Student: One histidine stands out on this target, set in a helix with glutamates on either side. The target is a glutaredoxin-dependent arsenate reductase from Bacteroidota, and the binder is a nanobody. These are the starting sequences, numbered simply along each chain.
Target: MVVYHNPKCRKSRAGLEYVRKHDPSATVVEYIREGISPEEVKKLISMLGIRPVELVRTQEDYYRENLKDTHPSDEEWYHILAENPRLIRRPVVVSNGKAVIADPPEKAGIFFNNQ
Starting nanobody: QVQLVESGGGLVQAGGSLRLSCAASGRTSSTSAYGWFRQAPGKEREIVGAIFWKTRSTYYADSVRGRVTISRDYAQNTVYLQMNSLKPEDTAVYYCAARKIPGGLLFSSPNGYAYWGQGTQVTVSS

Modelled complex:
């Protein structure tokens, strides 16, 4: 299990805490500090089953000032998010080729259910 | 400041190939990406592709996808545009551009680039 995490973000910390309560060995990727490639962004979006814009924090000034009135292609979005990783909604929890945005944290509960 | 000099343009037959070079010099350490743009007569300058310095990832416009490759030589601080299967509609002036630290403007727009070369003419004859 992998958690894409921003340690400066309260929501990201809350989601990571939830995951680690259930799986203490979960791996953390600090994607802002380490960087994230357009290929990795594409994989996350595919596993999430969302449109690229749904991975975007639209409250960010960068988005409102530069992207709000634009229509980037999917390929452009992968590069935009890789270049500006602070735009990425977090935390993203990945397990067995599936992903969720764990905000609220309980959305990651799908990986821990007795089903 | 970044200085950019393109070379390798010329006349080529349809179906042919050309490799363009962009030599970068000056204060290149803050450059986040290099873009290749082109402008045909009477048209707006449009992106051909870009190479992002940190990730080494490349972007290509749909009109050229599969026919072009952008690469770089770190030692010589040079960016290349390899163009294959050239068509008459590829006739344009080709520009190299340098993008600073990612700012407010899109990497696919000319106004997302702070520094520009003088351009090199590519002419594709039928």
């Amino acid at each position: 299990m992998v958690v894409y995490h921003n340690p400066k973000c309260r929501k990201s910390r809350a989601g990571l805490e939830y995951v680690r309560k259930h799986d203490p060995s979960a791996t953390v990727v600090e994607y802002i500090r380490e960087g994230i490639s357009p290929e990795e962004v594409k994989k996350l979006i595919s596993m999430l089953g969302i449109r690229p814009v749904e991975l975007v924090r639209t409250q960010e000034d960068y988005y409102r000032e530069n992207l709000k009135d634009t229509h980037p292609s999917d390929e452009e979005w992968y590069h935009i998010l890789a270049e500006n990783p602070r735009l990425i909604r977090r935390p993203v929890v990945v397990s067995n080729g599936k992903a969720v945005i764990a905000d609220p944290p309980e959305k990651a509960g799908i990986f821990f259910n007795n089903q | 400041q970044v200085q950019l000099v393109e070379s390798g343009g010329g006349l080529v037959q349809a179906g042919g190939s050309l490799r363009l070079s962009c030599a970068a010099s000056g204060r290149t350490s803050s450059t986040s990406a290099y873009g290749w743009f082109r402008q045909a007569p009477g048209k707006e300058r449009e992106i051909v592709g870009a190479i992002f310095w940190k990730t080494r990832s490349t972007y290509y416009a749909d009109s050229v996808r599969g026919r072009v490759t952008i690469s770089r030589d770190y030692a010589q601080n040079t960016v290349y545009l390899q163009m294959n299967s050239l068509k008459p509609e590829d006739t344009a002036v080709y520009y190299c551009a340098a993008r600073k630290i990612p700012g407010g403007l899109l990497f696919s727009s000319p106004n997302g680039y702070a520094y520009w070369g003088q351009g090199t003419q590519v002419t594709v004859s039928s």
How does the nanobody meet that histidine?

Tutor: The histidine is His79 of the target. In the starting model, the binder's Phe52 and Tyr59, from the second binding loop (CDR2), and Phe107, from the third (CDR3), all lie against it, and Thr58 reaches it with a backbone hydrogen bond. Around it, binder Arg99 forms a salt bridge with target Glu83, binder Leu106 sits among Leu67, Thr70 and Ile80, and binder Thr55 touches Pro38. Structures and outcomes alike are computed, not measured: each substitution is judged by how a structure-prediction model rates the interface with and without it. Whether any of these designs really binds is unknown.

Student: Take two CDR3 substitutions together: glycine 103 to glutamine and phenylalanine 107 to glutamine.

Tutor: This design strongly underperforms the start in silico, so the start remains the running best. Phe107 had been lying against Glu76, His79 and Ile80, while Gly103 only came near Tyr62. With both glutamines, the model finds no dependable placement for the binder. Glutamine is polar and lacks an aromatic ring, which probably suits the Phe107 site poorly, though the pair can't be separated.

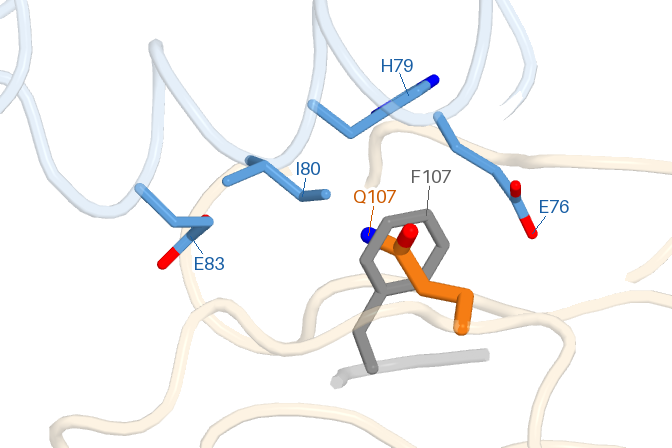
Phenylalanine 107 to glutamine, with the old side chain gray, the new one orange and target residues Glu76, His79, Ile80 and Glu83 blue. The close-ups each come from a single predicted structure, whose polar contacts are dashed; the description keeps to bonds found in a majority of the models.

Student: Now threonine 58 to alanine in CDR2, with arginine 99 to tyrosine in CDR3.

Tutor: In silico, it underperforms the running best, which stays unchanged. Thr58 had given its backbone hydrogen bond to His79, and Arg99 its salt bridge to Glu83; neither is reliably placed in the new model. Tyrosine carries no positive charge to pair with Glu83, a likely part of the loss.

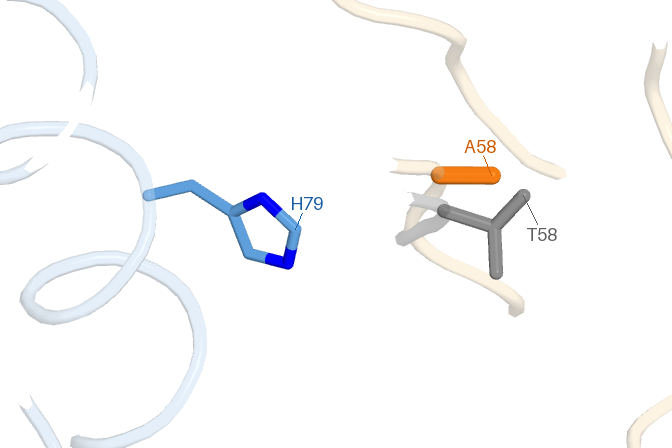
Threonine 58 to alanine, drawn with target residue His79.

Student: What about glycine 103 to leucine with phenylalanine 107 to tyrosine? The second keeps an aromatic ring.

Tutor: Even so, the design underperforms by a wide margin in silico, and the start is still the running best. The contacts of Phe107 with Glu76, His79 and Ile80 can't be confirmed, because the binder's position is uncertain. Tyrosine adds a polar hydroxyl to a side chain that partly faces greasy Ile80, which may hurt. Leucine 103 may contribute too.

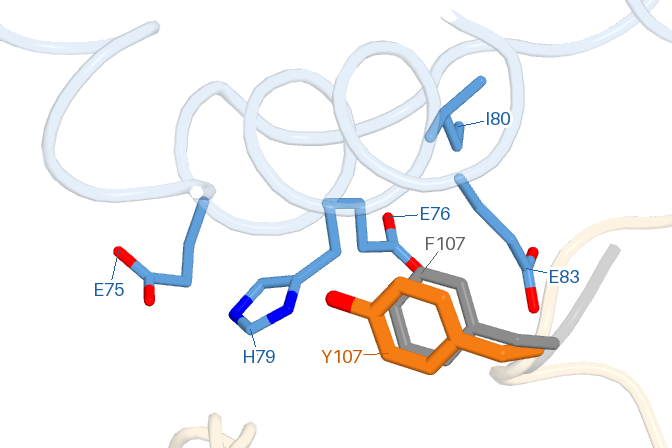
Phenylalanine 107 to tyrosine, laid onto the earlier design's pose, with target residues Glu75, Glu76, His79, Ile80 and Glu83.

Student: Next come three substitutions: serine 32 to threonine in CDR1, threonine 55 to isoleucine in CDR2 and glycine 104 to lysine in CDR3.

Tutor: This one outperforms the start in silico and becomes the running best, carrying all three forward. Isoleucine 55 keeps Pro38 and adds Ala82, a sensible match of greasy surfaces. Residue 104 keeps its backbone hydrogen bond to Asn66, and residue 32 still only grazes Glu83. Elsewhere, Ser57 trades a hydrogen bond with Glu39 for one with His79, and Leu105 gains a backbone hydrogen bond to Tyr62. Which substitution matters most is unresolved.

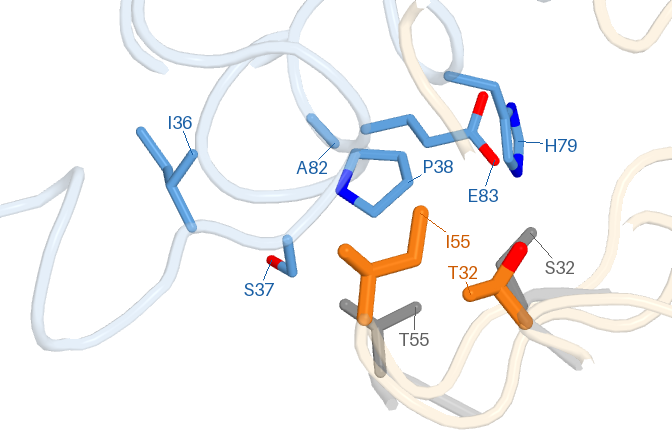
Threonine 55 to isoleucine and serine 32 to threonine, with target residues Ile36, Ser37, Pro38, His79, Ala82 and Glu83.

Student: From there, isoleucine 55 to alanine, glycine 103 to aspartate and lysine 104 to arginine.

Tutor: The trio falls far short of the running best in silico, and none of it is kept. Alanine 55 is too short to hold Pro38 and Ala82. Arginine 104 loses the backbone hydrogen bond to Asn66 and merely nears Tyr62. Aspartate 103 puts a negative charge close to Glu83, where repulsion is the likeliest single objection.

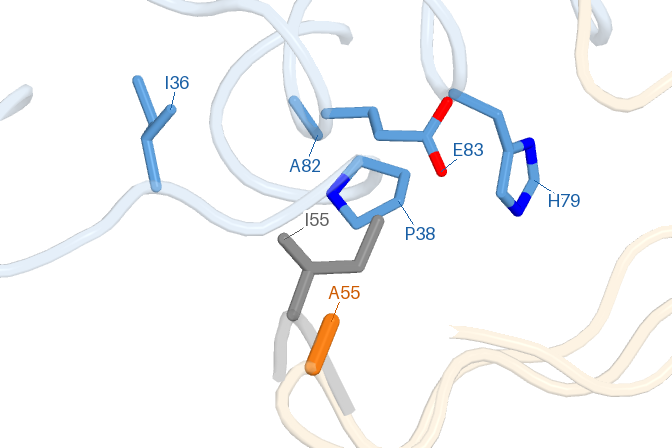
Isoleucine 55 to alanine, with target residues Ile36, Pro38, His79, Ala82 and Glu83.

Student: Then phenylalanine 52 to leucine, isoleucine 55 to threonine and leucine 106 to arginine.

Tutor: Again the design strongly underperforms in silico, leaving the running best in place. Phe52 had covered His79 and Glu83, Ile55 had touched Pro38 and Ala82, and Leu106 had rested on Asn66, Leu67 and Ile80. None of these sites is now placed with confidence. Arginine 106 would bring a charge to a largely greasy spot, a plausible cause, but three changes at once hide the individual effects.

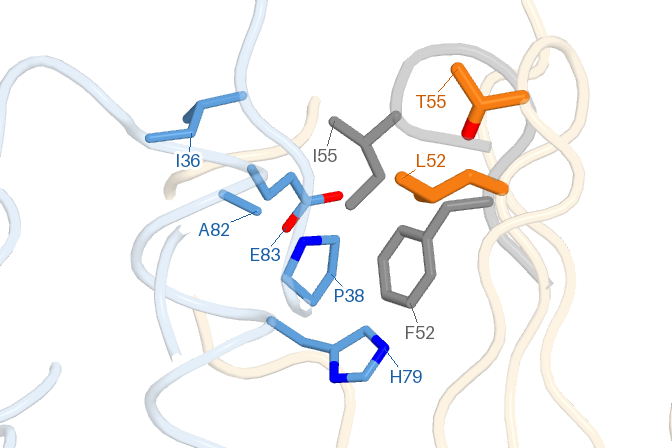
Isoleucine 55 to threonine and phenylalanine 52 to leucine, laid onto the earlier design's pose, with target residues Ile36, Pro38, His79, Ala82 and Glu83.

Student: Phenylalanine 52 to tyrosine, glycine 103 to tyrosine and leucine 105 to arginine?

Tutor: Predicted performance drops sharply below the running best, which does not change. Phe52 loses its assured place over His79 and Glu83, and Leu105 its backbone hydrogen bond to Tyr62. Tyrosine 103 is far bulkier than the glycine it replaces, so crowding is possible, but the contacts can't say which substitution does the damage.

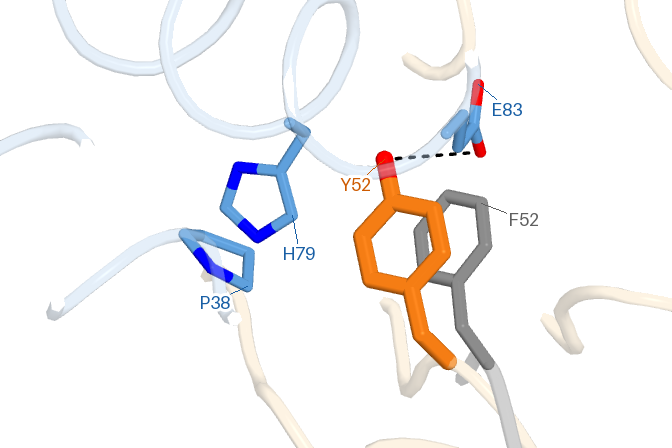
Phenylalanine 52 to tyrosine, with target residues Pro38, His79 and Glu83.

Student: Threonine 58 to isoleucine, proline 102 to glutamate and lysine 104 to leucine.

Tutor: Compared with the running best, this design underperforms in silico and is set aside. Leucine 104 preserves the backbone hydrogen bond to Asn66. Isoleucine 58, however, loses the one to His79, and glutamate 102 no longer makes the contact with Glu83 that Pro102 had. Two negative charges in that neighborhood probably repel each other.

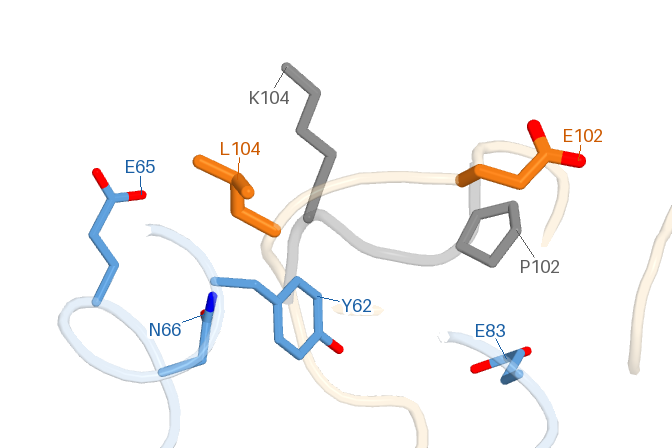
Lysine 104 to leucine and proline 102 to glutamate, with target residues Tyr62, Glu65, Asn66 and Glu83.

Student: Arginine 99 to proline, proline 102 to alanine and lysine 104 to glycine, all in CDR3.

Tutor: It underperforms the running best in silico, so that design stands. Proline 99 cannot replace the arginine's salt bridge with Glu83, alanine 102 only brushes Tyr62, and glycine 104 drops the backbone link to Asn66. The whole binder shifts: Leu106 reaches Thr70 and Pro72, but Tyr59 lets go of Glu76 and His79. Losing the positive charge opposite Glu83 is a reasonable partial explanation.

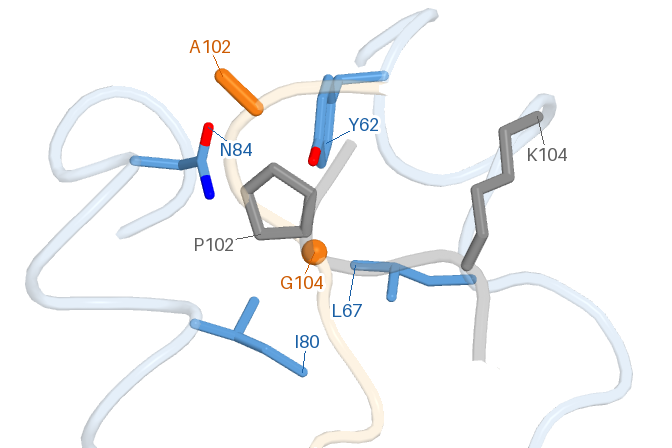
Lysine 104 to glycine and proline 102 to alanine, with the old binder laid onto the new pose and target residues Tyr62, Leu67, Ile80 and Asn84.

Student: Three neighbors change together here: leucine 105 to tryptophan, leucine 106 to phenylalanine and phenylalanine 107 to histidine.

Tutor: The result lands far below the running best in silico, and nothing carries over. Leu105 had supplied a backbone hydrogen bond to Tyr62, Leu106 had rested on Asn66, Leu67 and Ile80, and Phe107 had lain against Glu76, His79 and Ile80. The new model fixes none of them reliably. Histidine is smaller and more polar than phenylalanine, which may weaken the fit beside Ile80.

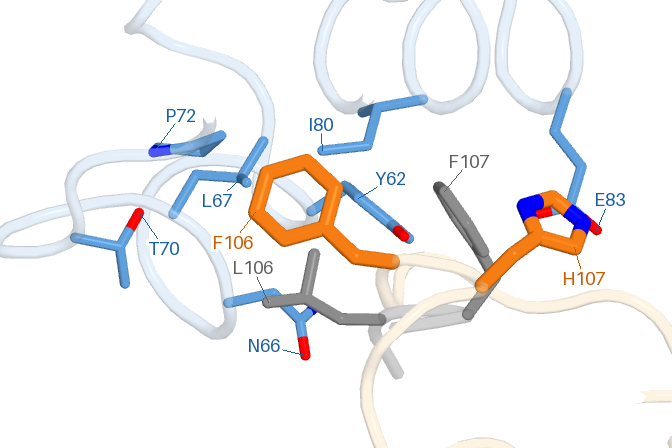
Phenylalanine 107 to histidine and leucine 106 to phenylalanine, laid onto the earlier design's pose, with target residues Tyr62, Asn66, Leu67, Thr70, Pro72, Ile80 and Glu83.

Student: In CDR2, tryptophan 53 to glutamate, with isoleucine 55 returning to threonine.

Tutor: This pair outperforms in silico and becomes the new running best, with both substitutions carried forward. The contacts don't explain why. Residue 53 has no lasting target contact before or after, threonine 55 gives up Pro38 and Ala82 for a glancing touch on Ile36, and Ser57 loses its hydrogen bond to His79. Evidently the greasy contact at 55 is dispensable in this setting.

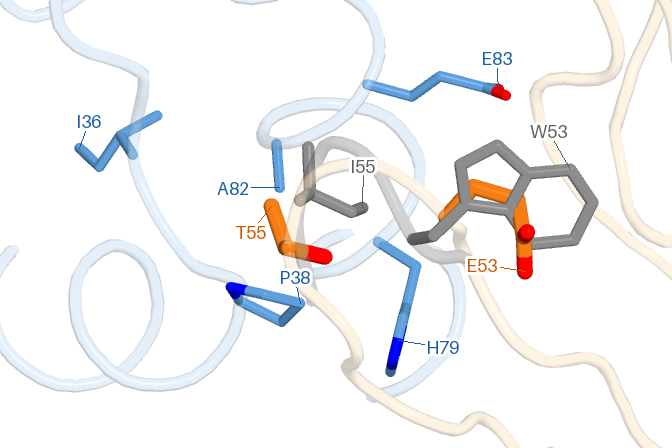
Isoleucine 55 to threonine and tryptophan 53 to glutamate, with target residues Ile36, Pro38, His79, Ala82 and Glu83.

Student: On that background, lysine 104 to leucine, leucine 105 to phenylalanine and tyrosine 113 to arginine.

Tutor: In silico, the combination strongly underperforms, and the running best holds. The binder moves: leucine 104 now rests on Glu76, phenylalanine 105 makes its backbone hydrogen bond to Glu76 instead of Tyr62, and arginine 113 comes near Asn66. In the process Leu106 loses Leu67, and Phe107 loses Glu76 and His79. The new contacts apparently don't repay the lost ones.

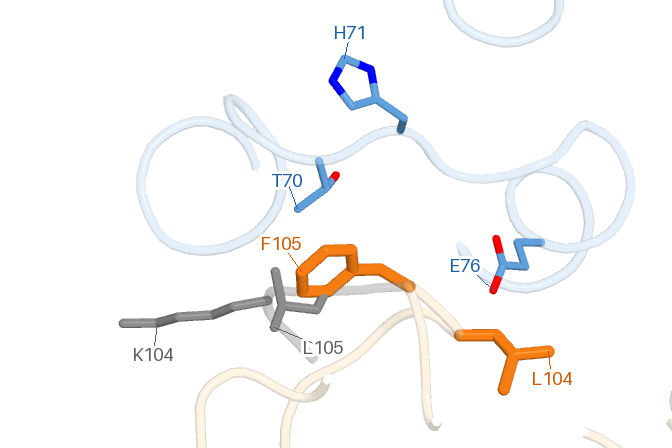
Lysine 104 to leucine and leucine 105 to phenylalanine, with the old binder laid onto the new pose and target residues Thr70, His71 and Glu76.

Student: Phenylalanine 52 to isoleucine, leucine 105 to aspartate and phenylalanine 107 to arginine.

Tutor: By a large margin it underperforms the running best in silico, so all three are dropped. Phe52 had covered His79 and Glu83, and Phe107 had covered Glu76, His79 and Ile80; the model no longer places either site dependably. Arginine 107 could in principle attract Glu76, but it gives up the aromatic ring, and any attraction evidently doesn't rescue the set.

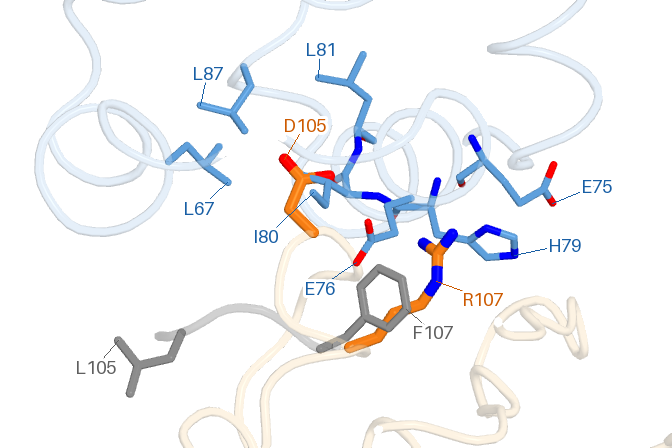
Phenylalanine 107 to arginine and leucine 105 to aspartate, laid onto the earlier design's pose, with target residues Leu67, Glu75, Glu76, His79, Ile80, Leu81 and Leu87.

Student: Threonine 58 to alanine, glycine 103 to alanine and glycine 112 to serine.

Tutor: The design outperforms its predecessor in silico and takes over as the running best, all three substitutions included. Alanine 58 keeps the hydrogen bond to His79, which comes from the backbone and so doesn't need threonine's side chain. Alanine 103 gains a backbone hydrogen bond to Tyr62, and Thr55 now touches Ala82. Against that, Lys104 loses its backbone bond to Asn66 and Leu106 its contact with Leu67. Serine 112 touches nothing steadily, so the credit stays shared.

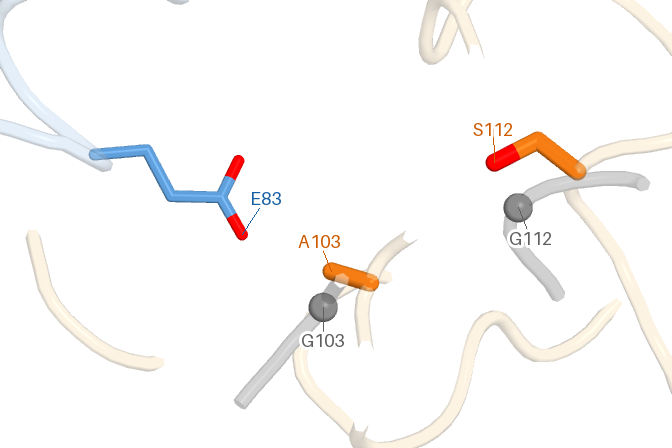
Glycine 103 to alanine and glycine 112 to serine, with target residue Glu83.

Student: Threonine 32 to tyrosine in CDR1 and phenylalanine 52 to methionine in CDR2.

Tutor: Predicted performance falls well below the running best, which is retained. Thr32 had only skimmed Glu83, whereas Phe52 had covered both His79 and Glu83. Methionine is greasy but not aromatic, so it may be a poor stand-in beside the histidine; the larger tyrosine at 32 could also be at fault.

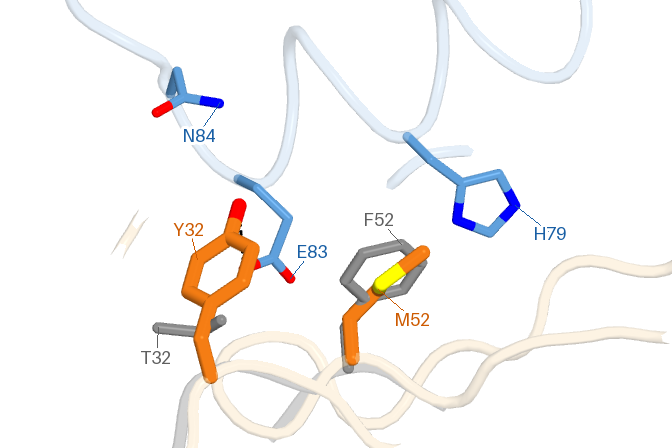
Phenylalanine 52 to methionine and threonine 32 to tyrosine, with target residues His79, Glu83 and Asn84.

Student: Lysine 54 to valine and tyrosine 59 to lysine, both in CDR2. That moves a positive charge toward Glu75 and Glu76.

Tutor: The swap strongly underperforms in silico, and the running best is untouched. Tyr59 had spread over Glu75, Glu76 and His79, while Lys54 had hovered near Ala82, Glu83 and Pro85. Lysine 59 has a charge the glutamates might welcome, but no ring to lay against His79, and that probably costs more. Losing lysine 54 near Glu83 may add to it.

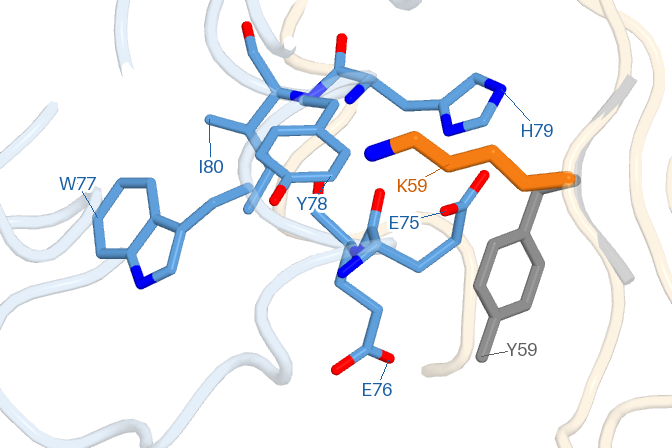
Tyrosine 59 to lysine, laid onto the earlier design's pose, with target residues Glu75, Glu76, Trp77, Tyr78, His79 and Ile80.

Student: Alanine 58 to isoleucine, arginine 99 to tryptophan and phenylalanine 107 to aspartate.

Tutor: It sits far behind the running best in silico and is discarded. Arg99 had held Glu83 by a salt bridge and Tyr62 by a hydrogen bond, and Phe107 had lain on Glu76, His79 and Ile80. Now no placement is trustworthy. Aspartate 107 would set a negative charge near Glu76, and tryptophan 99 removes a positive one near Glu83, so the charges likely work against binding.

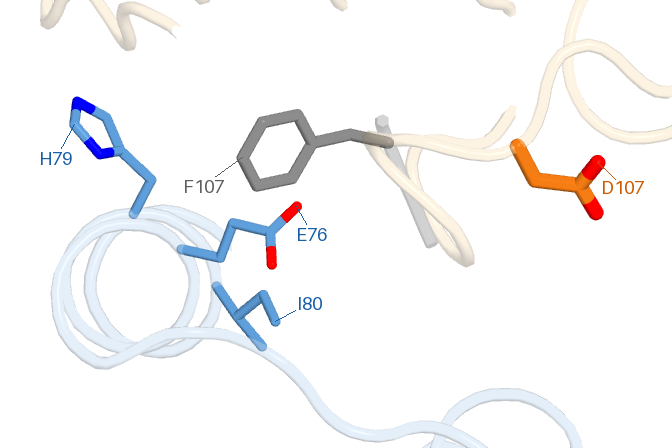
Phenylalanine 107 to aspartate, laid onto the earlier design's pose, with target residues Glu76, His79 and Ile80.

Student: Threonine 32 to glutamine, alanine 58 to threonine and alanine 103 to isoleucine.

Tutor: This design strongly underperforms in silico, so the running best stays as it is. Yet several contacts look favorable: glutamine 32 and Thr55 each gain a hydrogen bond to Glu83, and threonine 58 keeps the backbone bond to His79. Isoleucine 103 rests on Tyr62 but loses the backbone hydrogen bond there. Its extra bulk may be unwelcome, though the contacts alone don't account for so large a drop.

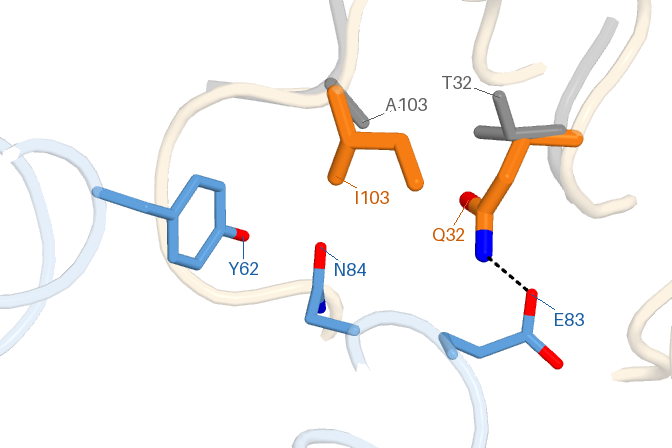
Alanine 103 to isoleucine and threonine 32 to glutamine, with target residues Tyr62, Glu83 and Asn84.

Student: Which design is best overall, and how does it compare with the start?

Tutor: The best is the one that brought in alanine 58, alanine 103 and serine 112, on top of threonine 32, glutamate 53 and lysine 104. Position 55 is back to its original threonine. It strongly outperforms the start in silico, with a confidently predicted interface.
Final nanobody: QVQLVESGGGLVQAGGSLRLSCAASGRTSSTTAYGWFRQAPGKEREIVGAIFEKTRSAYYADSVRGRVTISRDYAQNTVYLQMNSLKPEDTAVYYCAARKIPAKLLFSSPNSYAYWGQGTQVTVSS

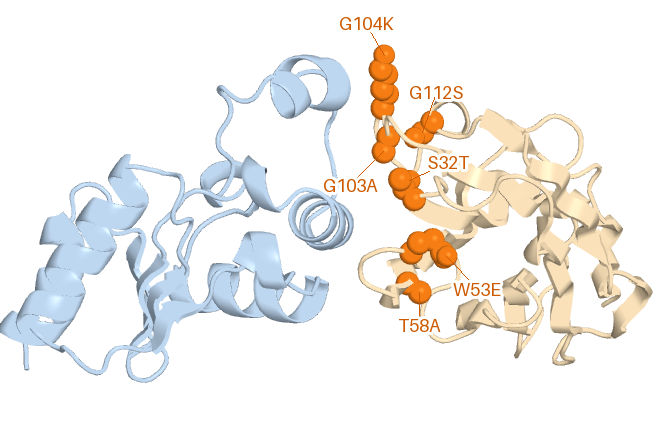
The whole final complex, target pale blue and binder pale orange, with side chains that differ from the start shown as orange spheres.

Student: So what does this target want from a binder?

Tutor: The predictions favor aromatic side chains around His79: phenylalanine at 52 and 107, tyrosine at 59. Every replacement tried there belongs to a strongly underperforming design, even tyrosine for phenylalanine, though always alongside other substitutions. They also favor arginine at 99, facing Glu83 and Tyr62, and leucine at 105 and 106, where no alternative tried does well.

Student: And the less demanding positions?

Tutor: At 103, small looks best: alanine belongs to the best design, while larger or charged residues appear only in poor ones. At 58, the backbone makes the contact, so alanine can serve, but isoleucine appears only in weaker designs. Position 55 accepts threonine or isoleucine, depending on its companions. Lysine at 104 arrives with an improvement, and its replacements all sit in weaker designs, but its own share is unproven. The benefit of glutamate 53 is likewise unexplained.

Student: What should a designer avoid?

Tutor: Chiefly, acidic side chains facing Glu75, Glu76 and Glu83, and polar or charged replacements for the aromatic and greasy contacts around His79 and Ile80. A new hydrogen bond is no guarantee either, as glutamine 32 shows. Because substitutions came in groups, these are leanings of the predictions, to be tested one position at a time and then at the bench.